# Fitting a helical minibinder to a TfoX N-terminal domain

The surface this binder covered was a patch of β-strands bordered by loops, with methionines and aromatic rings in the middle and charged side chains around the rim. It belonged to a TfoX N-terminal domain-containing protein from Hyphomicrobiales, and the sequence used may be just one domain of it.

Target sequence: MTARKPTSAAPEAETRLYAAAVAATEGCELKGATMPYTSINGNMYSFLDKNGVVAIRLGEAERVELGQIGGEPYVHESGAAMKEYMSLPSSILADGKSAAGWLTRSLAFAATLKPKATARSKKA

Starting binder, 66 residues: NKLLELIMENIDFLLRILEDLEDNPEKMLKFATKFFKENGFTSPKDIIIAIRIVIRKYEERRREEQ

The predicted pose of the binder on its target:
Amino acid sequence: MTARKPTSAAPEAETRLYAAAVAATEGCELKGATMPYTSINGNMYSFLDKNGVVAIRLGEAERVELGQIGGEPYVHESGAAMKEYMSLPSSILADGKSAAGWLTRSLAFAATLKPKATARSKKA
Amino acid sequence: NKLLELIMENIDFLLRILEDLEDNPEKMLKFATKFFKENGFTSPKDIIIAIRIVIRKYEERRREEQ
């Protein structure tokens, strides 16, 4: 077997789990290449980092709830302080129904945000 | 144009990170260089071009939101 083309993609297992969770979540569209993410109206609300961690944007009540079950405030390796983002515990990512539930809540939060100027459609 | 396609496919992620790094050009350059290298663009010339494109789109987004 030859080596795959060089990319800095996240681990294959977490990539598959995240993509499946997004596909199972009504209204979520998977975007990106080696760094998959979701957005609505130009507002990103989840992504998979290169270490296999899913970061998810949530309102404060949901961040508190997720923090009680193992989520942590997320800081991207670039040093960006990703306000409102929490890590999604790997146990939740591995449970597709649970992951889809959290993505639904994240989408609902992101849908309340002001659309970004580069969004292709004003509806959402 | 594969560079532009990569940028636009990842645009909301790129602009979100730049929003938090806008006052730190060294971190912006480090992030952008790493991102494009990880996606197969290792030429310094291509990386500089990509950074200019992303920054221009970031500035356009900010102007339209004002």
């Amino acid at each position: 077997m030859t080596a795959r083309k060089p990319t800095s993609a996240a681990p294959e297992a977490e990539t598959r789990l995240y993509a499946a969770a997004v596909a199972a979540t009504e209204g979520c569209e998977l975007k990106g290449a080696t760094m998959p993410y979701t957005s609505i109206n130009g507002n990103m609300y989840s992504f998979l980092d290169k270490n296999g961690v899913v970061a998810i944007r949530l309102g404060e009540a949901e961040r508190v709830e997720l923090g009680q079950i193992g989520g942590e405030p997320y800081v991207h390796e670039s040093g960006a302080a990703m306000k409102e983002y929490m890590s999604l515990p790997s146990s939740i990512l591995a449970d597709g129904k649970s992951a889809a539930g959290w993505l639904t809540r994240s989408l609902a939060f992101a849908a309340t945000l002001k659309p970004k100027a580069t969004a292709r459609s004003k509806k959402a | 144009n594969k560079l532009l396609e990569l940028i636009m496919e990842n645009i909301d992620f790129l602009l979100r990170i730049l929003e938090d790094l806008e006052d730190n050009p060294e971190k912006m350059l480090k992030f952008a260089t790493k991102f494009f290298k990880e996606n197969g663009f290792t030429s310094p010339k291509d990386i500089i071009i990509a950074i200019r494109i992303v920054i221009r789109k970031y500035e356009e987004r900010r102007r339209e939101e004002q």

At the start, the binder's helix 1 lay across target M35, Y37 and M44 and reached the target loop running from H76 to M82. Helix 2 touched the same loop and target T34, while helix 3 met the target's tail at K116 to T118.

A script chose the changes, and each variant was built on and compared with the template, meaning the best design up to that point. All structures and binding changes here were predicted by computer, and none was confirmed by measurement.

## Around the rim of the interface

The R16→L variant's predicted affinity sank below the template's. In helix 1, R16 had rested against target M44 and M82, despite the like charge of target R57 nearby. Leucine kept M44 but turned to target Y37 and G42. The binder shifted, and its I17 and L21 both lost target A80. Arginine's long reach may have helped keep the helix seated against that loop.

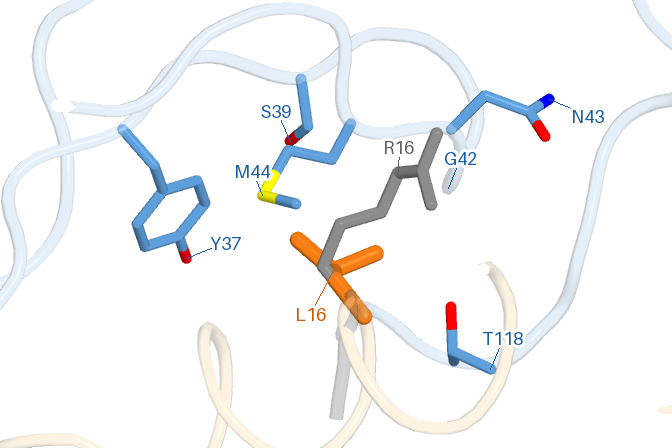
R16→L near target Y37, G42 and M44, with the old binder laid onto the new pose, the old side chain in gray, the new one in orange and target residues in blue. Dashes in these pictures mark polar contacts in a single prediction; the text goes by what most predictions agree on, which may be fewer bonds.

E64→D, compared with the template, was predicted to preserve affinity. This helix 3 residue touched target A117 as either glutamate or aspartate, so the shorter acid apparently served as well. Binder E38 lost its contact with target S8 at no evident cost, and the template stayed unchanged.

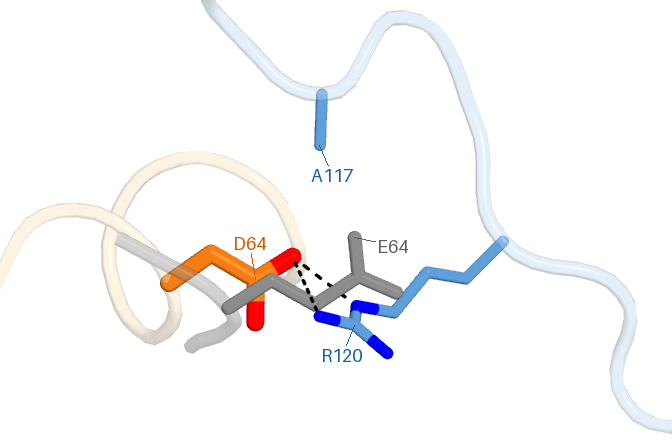
E64→D beside target A117 and R120.

Next came E9→Q and F31→Y together, and predicted binding went down. In helix 1, Q9 kept the backbone hydrogen bonds to target G32 and Y37 but no longer nestled against G32. In helix 2, Y31 added target E77 to the H76 and S78 that phenylalanine had touched. Binder R16 and R61 found new hydrogen bonds, but I17 lost target A80 and M82. That lost packing may have mattered, though neither change could be blamed individually.

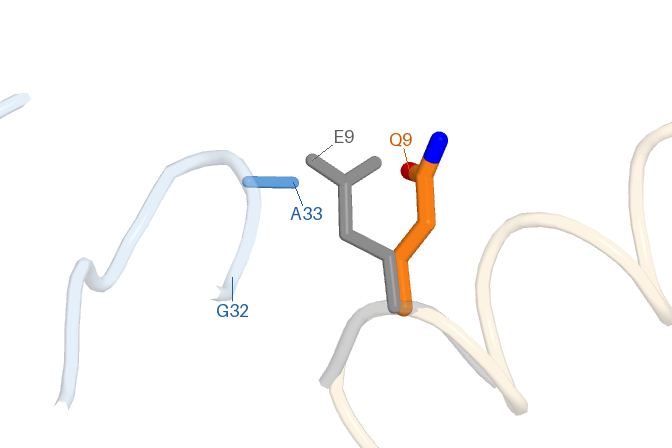
E9→Q beside target G32 and A33.

With E64→V, the binder was expected to bind less tightly. Valine made no lasting contact with the target, giving up A117, and binder L21 lost target A80. Since aspartate had been tolerated, this spot near the target's basic tail seemed to prefer an acid to a branched hydrophobic group.

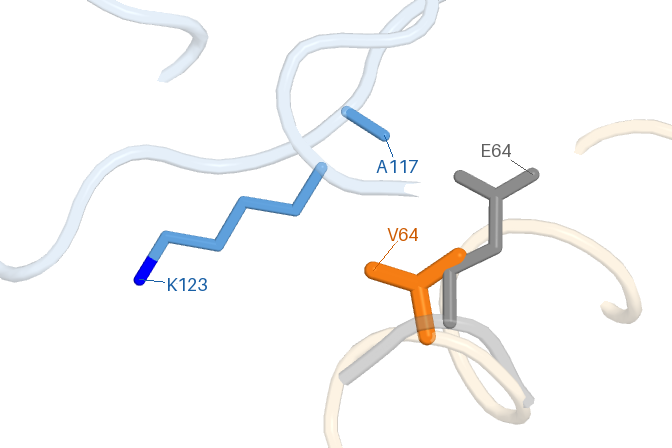
E64→V with target A117 and K123.

## Helix 2

Predicted binding with F31→W held steady. The larger ring met the same target residues, H76 and S78. Binder R16 gained a hydrogen bond to the backbone of target K83, while E9 and I17 lost some packing. The extra aromatic surface seemed to buy nothing, and F31 stayed.

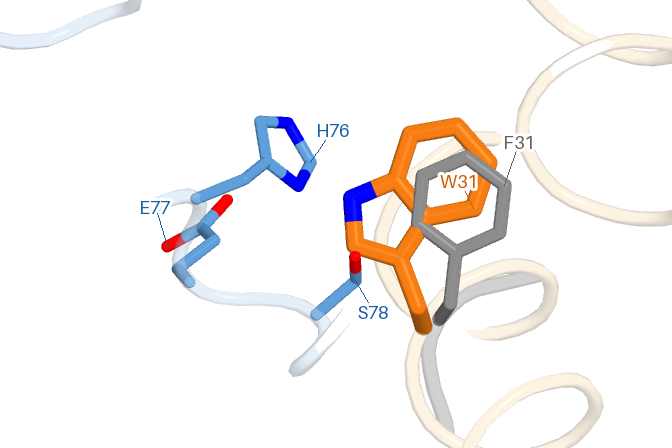
F31→W next to target H76, E77 and S78.

The M28→Q variant's predicted affinity rose above the template's. Neither side chain made steady contact with the target. The differences appeared at binder R16, which now hydrogen-bonded to the backbone of target K83 and lay against target Y85. Those same contacts had appeared in the E9→Q and F31→Y variant, so they did not explain the gain by themselves. Any effect was presumably indirect. Q28 was carried forward in the new template.

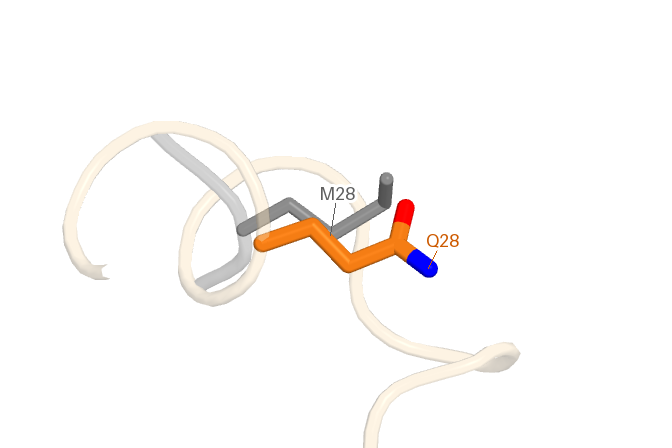
M28→Q, with no target residue close enough to be drawn.

## Along helix 1

D12→T, compared with the template, was predicted to reduce affinity. Aspartate had sat against target Y37, S39 and G42, hydrogen-bonding to S39. Threonine kept Y37 and S39 and touched target M44, but lost G42 and the hydrogen bond. Binder R61 also lost its hydrogen bond to target T118. A carboxylate is a good acceptor for a serine hydroxyl, and threonine apparently could not stand in for it.

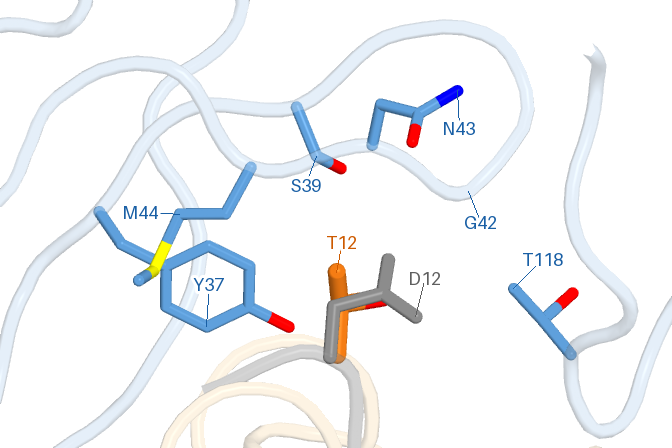
D12→T among target Y37, S39, G42 and M44.

For I17→H on the binder, predicted binding was sharply down. Isoleucine had been tucked against target H76, A80 and M82, whereas histidine yielded no reliable bound structure. That left no new contacts to read, but a polar ring plausibly fitted poorly in this crowded, largely nonpolar spot.

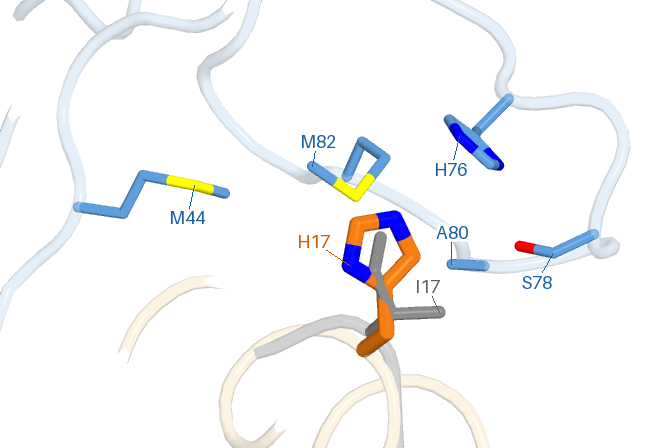
I17→H with target M44, H76, A80 and M82.

With L15→V, the binder was expected to bind less tightly. Leucine had only grazed target T118, and valine lost even that, although binder R61 gained a hydrogen bond to the backbone of target G42. Such small differences explained little. Valine is less comfortable in a helix than leucine, so the cost may have lain within the binder.

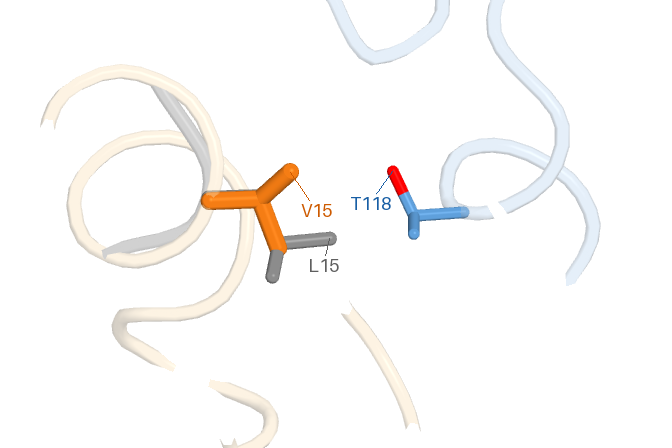
L15→V near target T118.

Predicted binding with N10→E and R16→E together worsened, although the new contacts looked attractive. N10 had hydrogen-bonded to the backbone of target A33, and E10 extended this to target T34 and M35. E16 replaced the repulsion from target R57 with a salt bridge and kept target M44, but gave up target Y85 and the K83 backbone. As with leucine, losing arginine's reach may have outweighed the relief of charge, though the two changes were not separated.

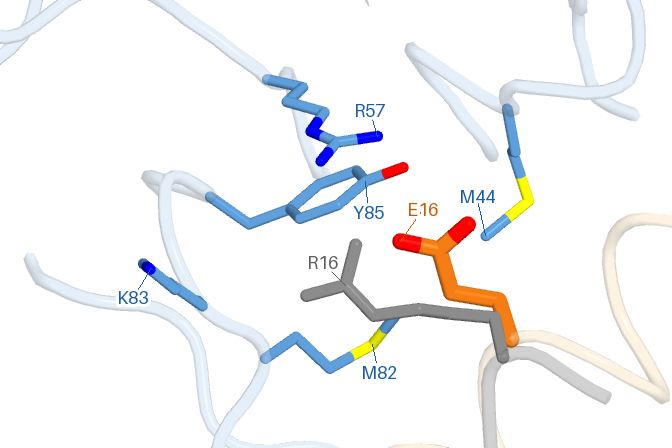
R16→E among target M44, R57, M82, K83 and Y85.

## Where helix 1 meets the target's A80 loop

The L21→P variant's predicted affinity fell far below the template's. Leucine had covered target S78, G79 and A80, and with proline the binder had no dependable placement. Proline lacks both leucine's reach and the backbone NH that a helix uses, so it may have disturbed the contact and the helix together.

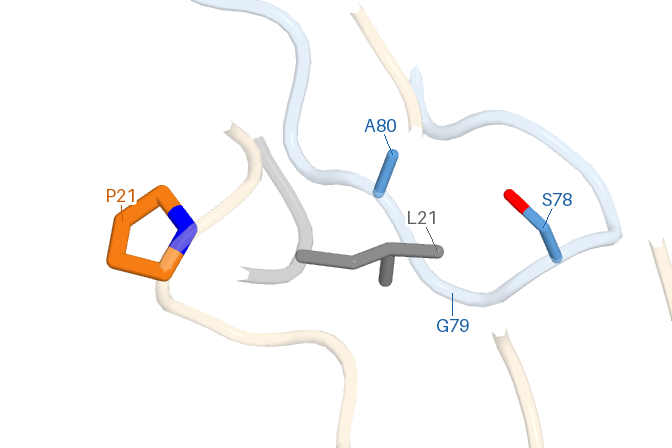
L21→P by target S78, G79 and A80, with the variant laid onto the earlier design's pose.

L21→R, compared with the template, was predicted to cut affinity severely. Again no trustworthy complex emerged. Arginine is at home in helices, so helix disruption alone was unlikely to explain both results. The small residues of this target loop seemed to need leucine's nonpolar cover, which a long charged chain would supply poorly.

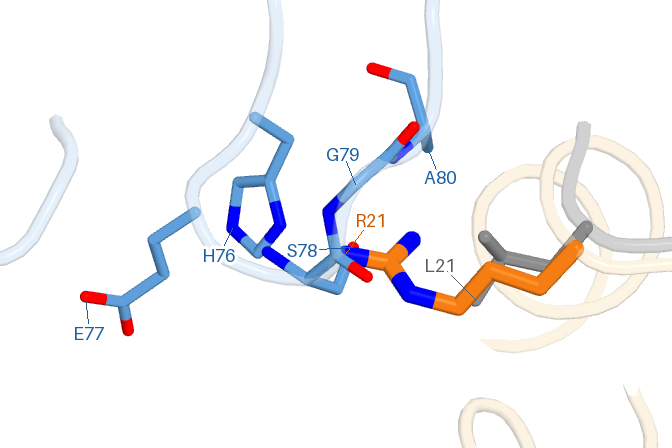
L21→R by target H76 to A80, with the variant laid onto the earlier design's pose.

D20→G on the binder sent predicted binding up. Aspartate had leaned on target A80, while glycine made a backbone-to-backbone hydrogen bond with target A81. Binder R16 also bonded to the A81 backbone, leaving target K83, Y85 and the like-charged R57, and binder R61 bonded to the backbone of target G42. Glycine usually costs helix stability, but here removing the side chain probably let the loop come closer. G20 joined Q28 in the template.

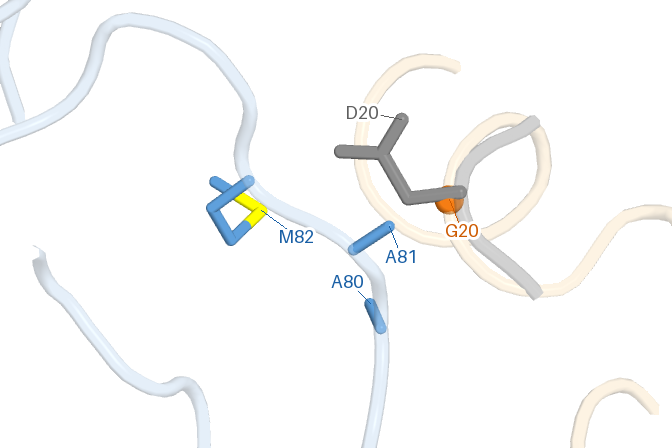
D20→G beside target A80, A81 and M82.

## The face of helix 1 over the target's strands

With I11→E, the binder was expected to bind just as tightly. Isoleucine had only brushed target Y37, and glutamate brushed both Y37 and target T118. Trading a hydrophobic group for a charge with so little effect suggested a peripheral position. The template kept I11.

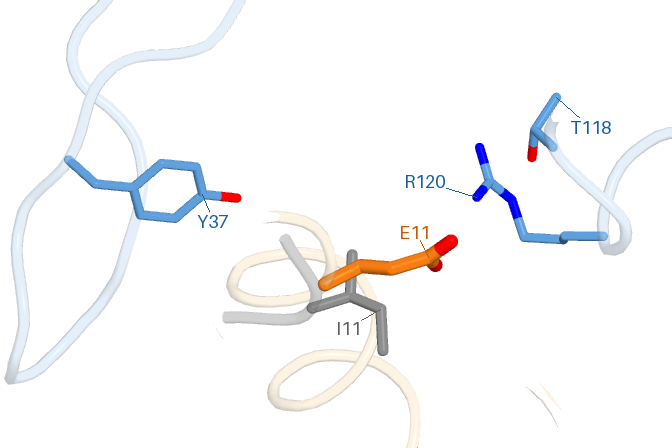
I11→E near target Y37, T118 and R120.

Predicted binding with F13→I and G20→M together declined. I13 touched the same target residues as phenylalanine: M35, Y37, M44 and F47. M20 lay against target A80, M82 and K83 but lost the backbone bond to A81. Binder R16 also lost target A81 and M82 and was again near target R57. Restoring a side chain at position 20 may have undone the close approach, although isoleucine could also have contributed.

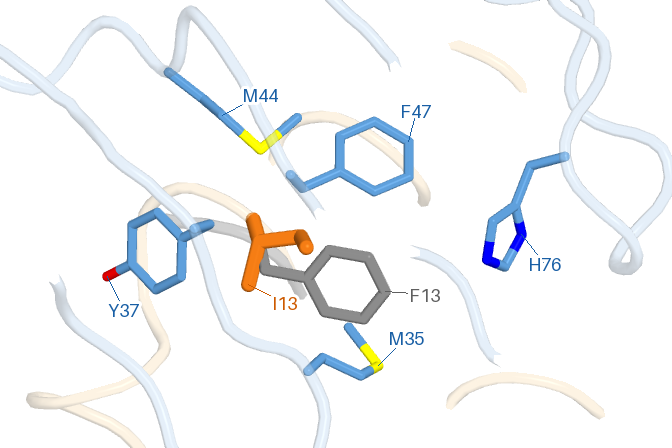
F13→I among target M35, Y37, M44, F47 and H76.

The I17→F variant's predicted affinity dropped far below the template's. In this template, isoleucine touched target H76 and M82, and phenylalanine added target M44 and F47. But the binder moved. Its N10 gained hydrogen bonds to target T34, while E9 lost its bond to target Y37 and D12 lost both Y37 and its bond to target S39. Binder F13, one helical turn away, already occupied M44 and F47, so the two rings probably competed for space.

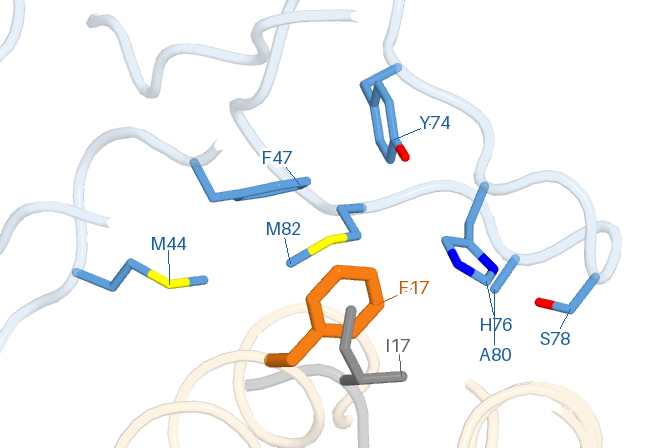
I17→F among target M44, F47, H76, A80 and M82.

F13→L combined with I17→F, compared with the template, was predicted to enhance affinity. Leucine kept target M35, Y37 and M44 but vacated F47. F17 now spanned target M35, M44, F47, H76, A80 and M82, and binder E9 and D12 kept their hydrogen bonds. This variant differed from the previous one only at position 13, so leucine was what made F17 workable, most likely by giving the ring room. F13→L was never tried alone. Both changes were kept.

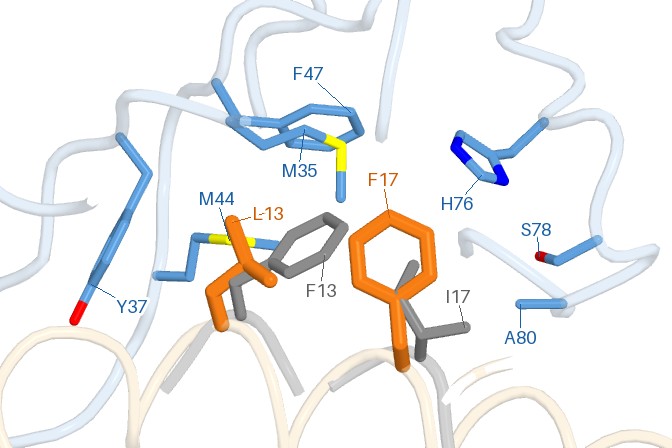
F13→L and I17→F among target M35, Y37, M44, F47, H76 and A80.

## What this target wants

That last variant was the best overall. It carried F13→L, I17→F, D20→G and M28→Q, and was predicted to bind far better than the starting design, with a confidently modelled interface.

Final binder: NKLLELIMENIDLLLRFLEGLEDNPEKQLKFATKFFKENGFTSPKDIIIAIRIVIRKYEERRREEQ

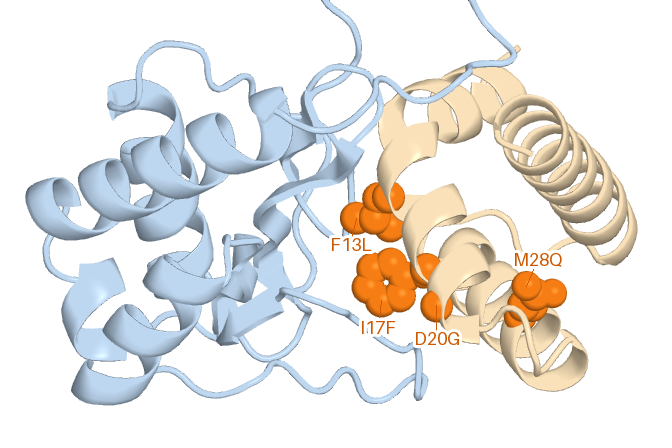
The whole final complex, with the target in pale blue, the binder in pale orange and the side chains that differ from the start as orange spheres.

The predictions favored an interface carried by helix 1, with binder positions 13 and 17 chosen as a pair. Leucine at 13 and phenylalanine at 17 shared the hydrophobic patch around target M35, M44 and F47. Phenylalanine at both positions fared badly, as did histidine at 17 next to F13.

At the target's A80 loop, the models preferred glycine at binder position 20, for a backbone hydrogen bond to A81, and leucine at 21, where proline and arginine should be avoided. They also favored a long arginine at 16 and an aspartate at 12 to bond with target S39. Binder E9 and N10 held the target's G32 and A33 backbone, though neither was changed in isolation.

Farther out, the predictions supported an acid rather than valine at binder position 64, leucine over valine at 15 and glutamine over methionine at 28, while tolerating glutamate at 11 and tryptophan at 31. Above all, they argued against adding bulk or new contacts at the expense of helix 1's seat between target S39 and the A80 loop.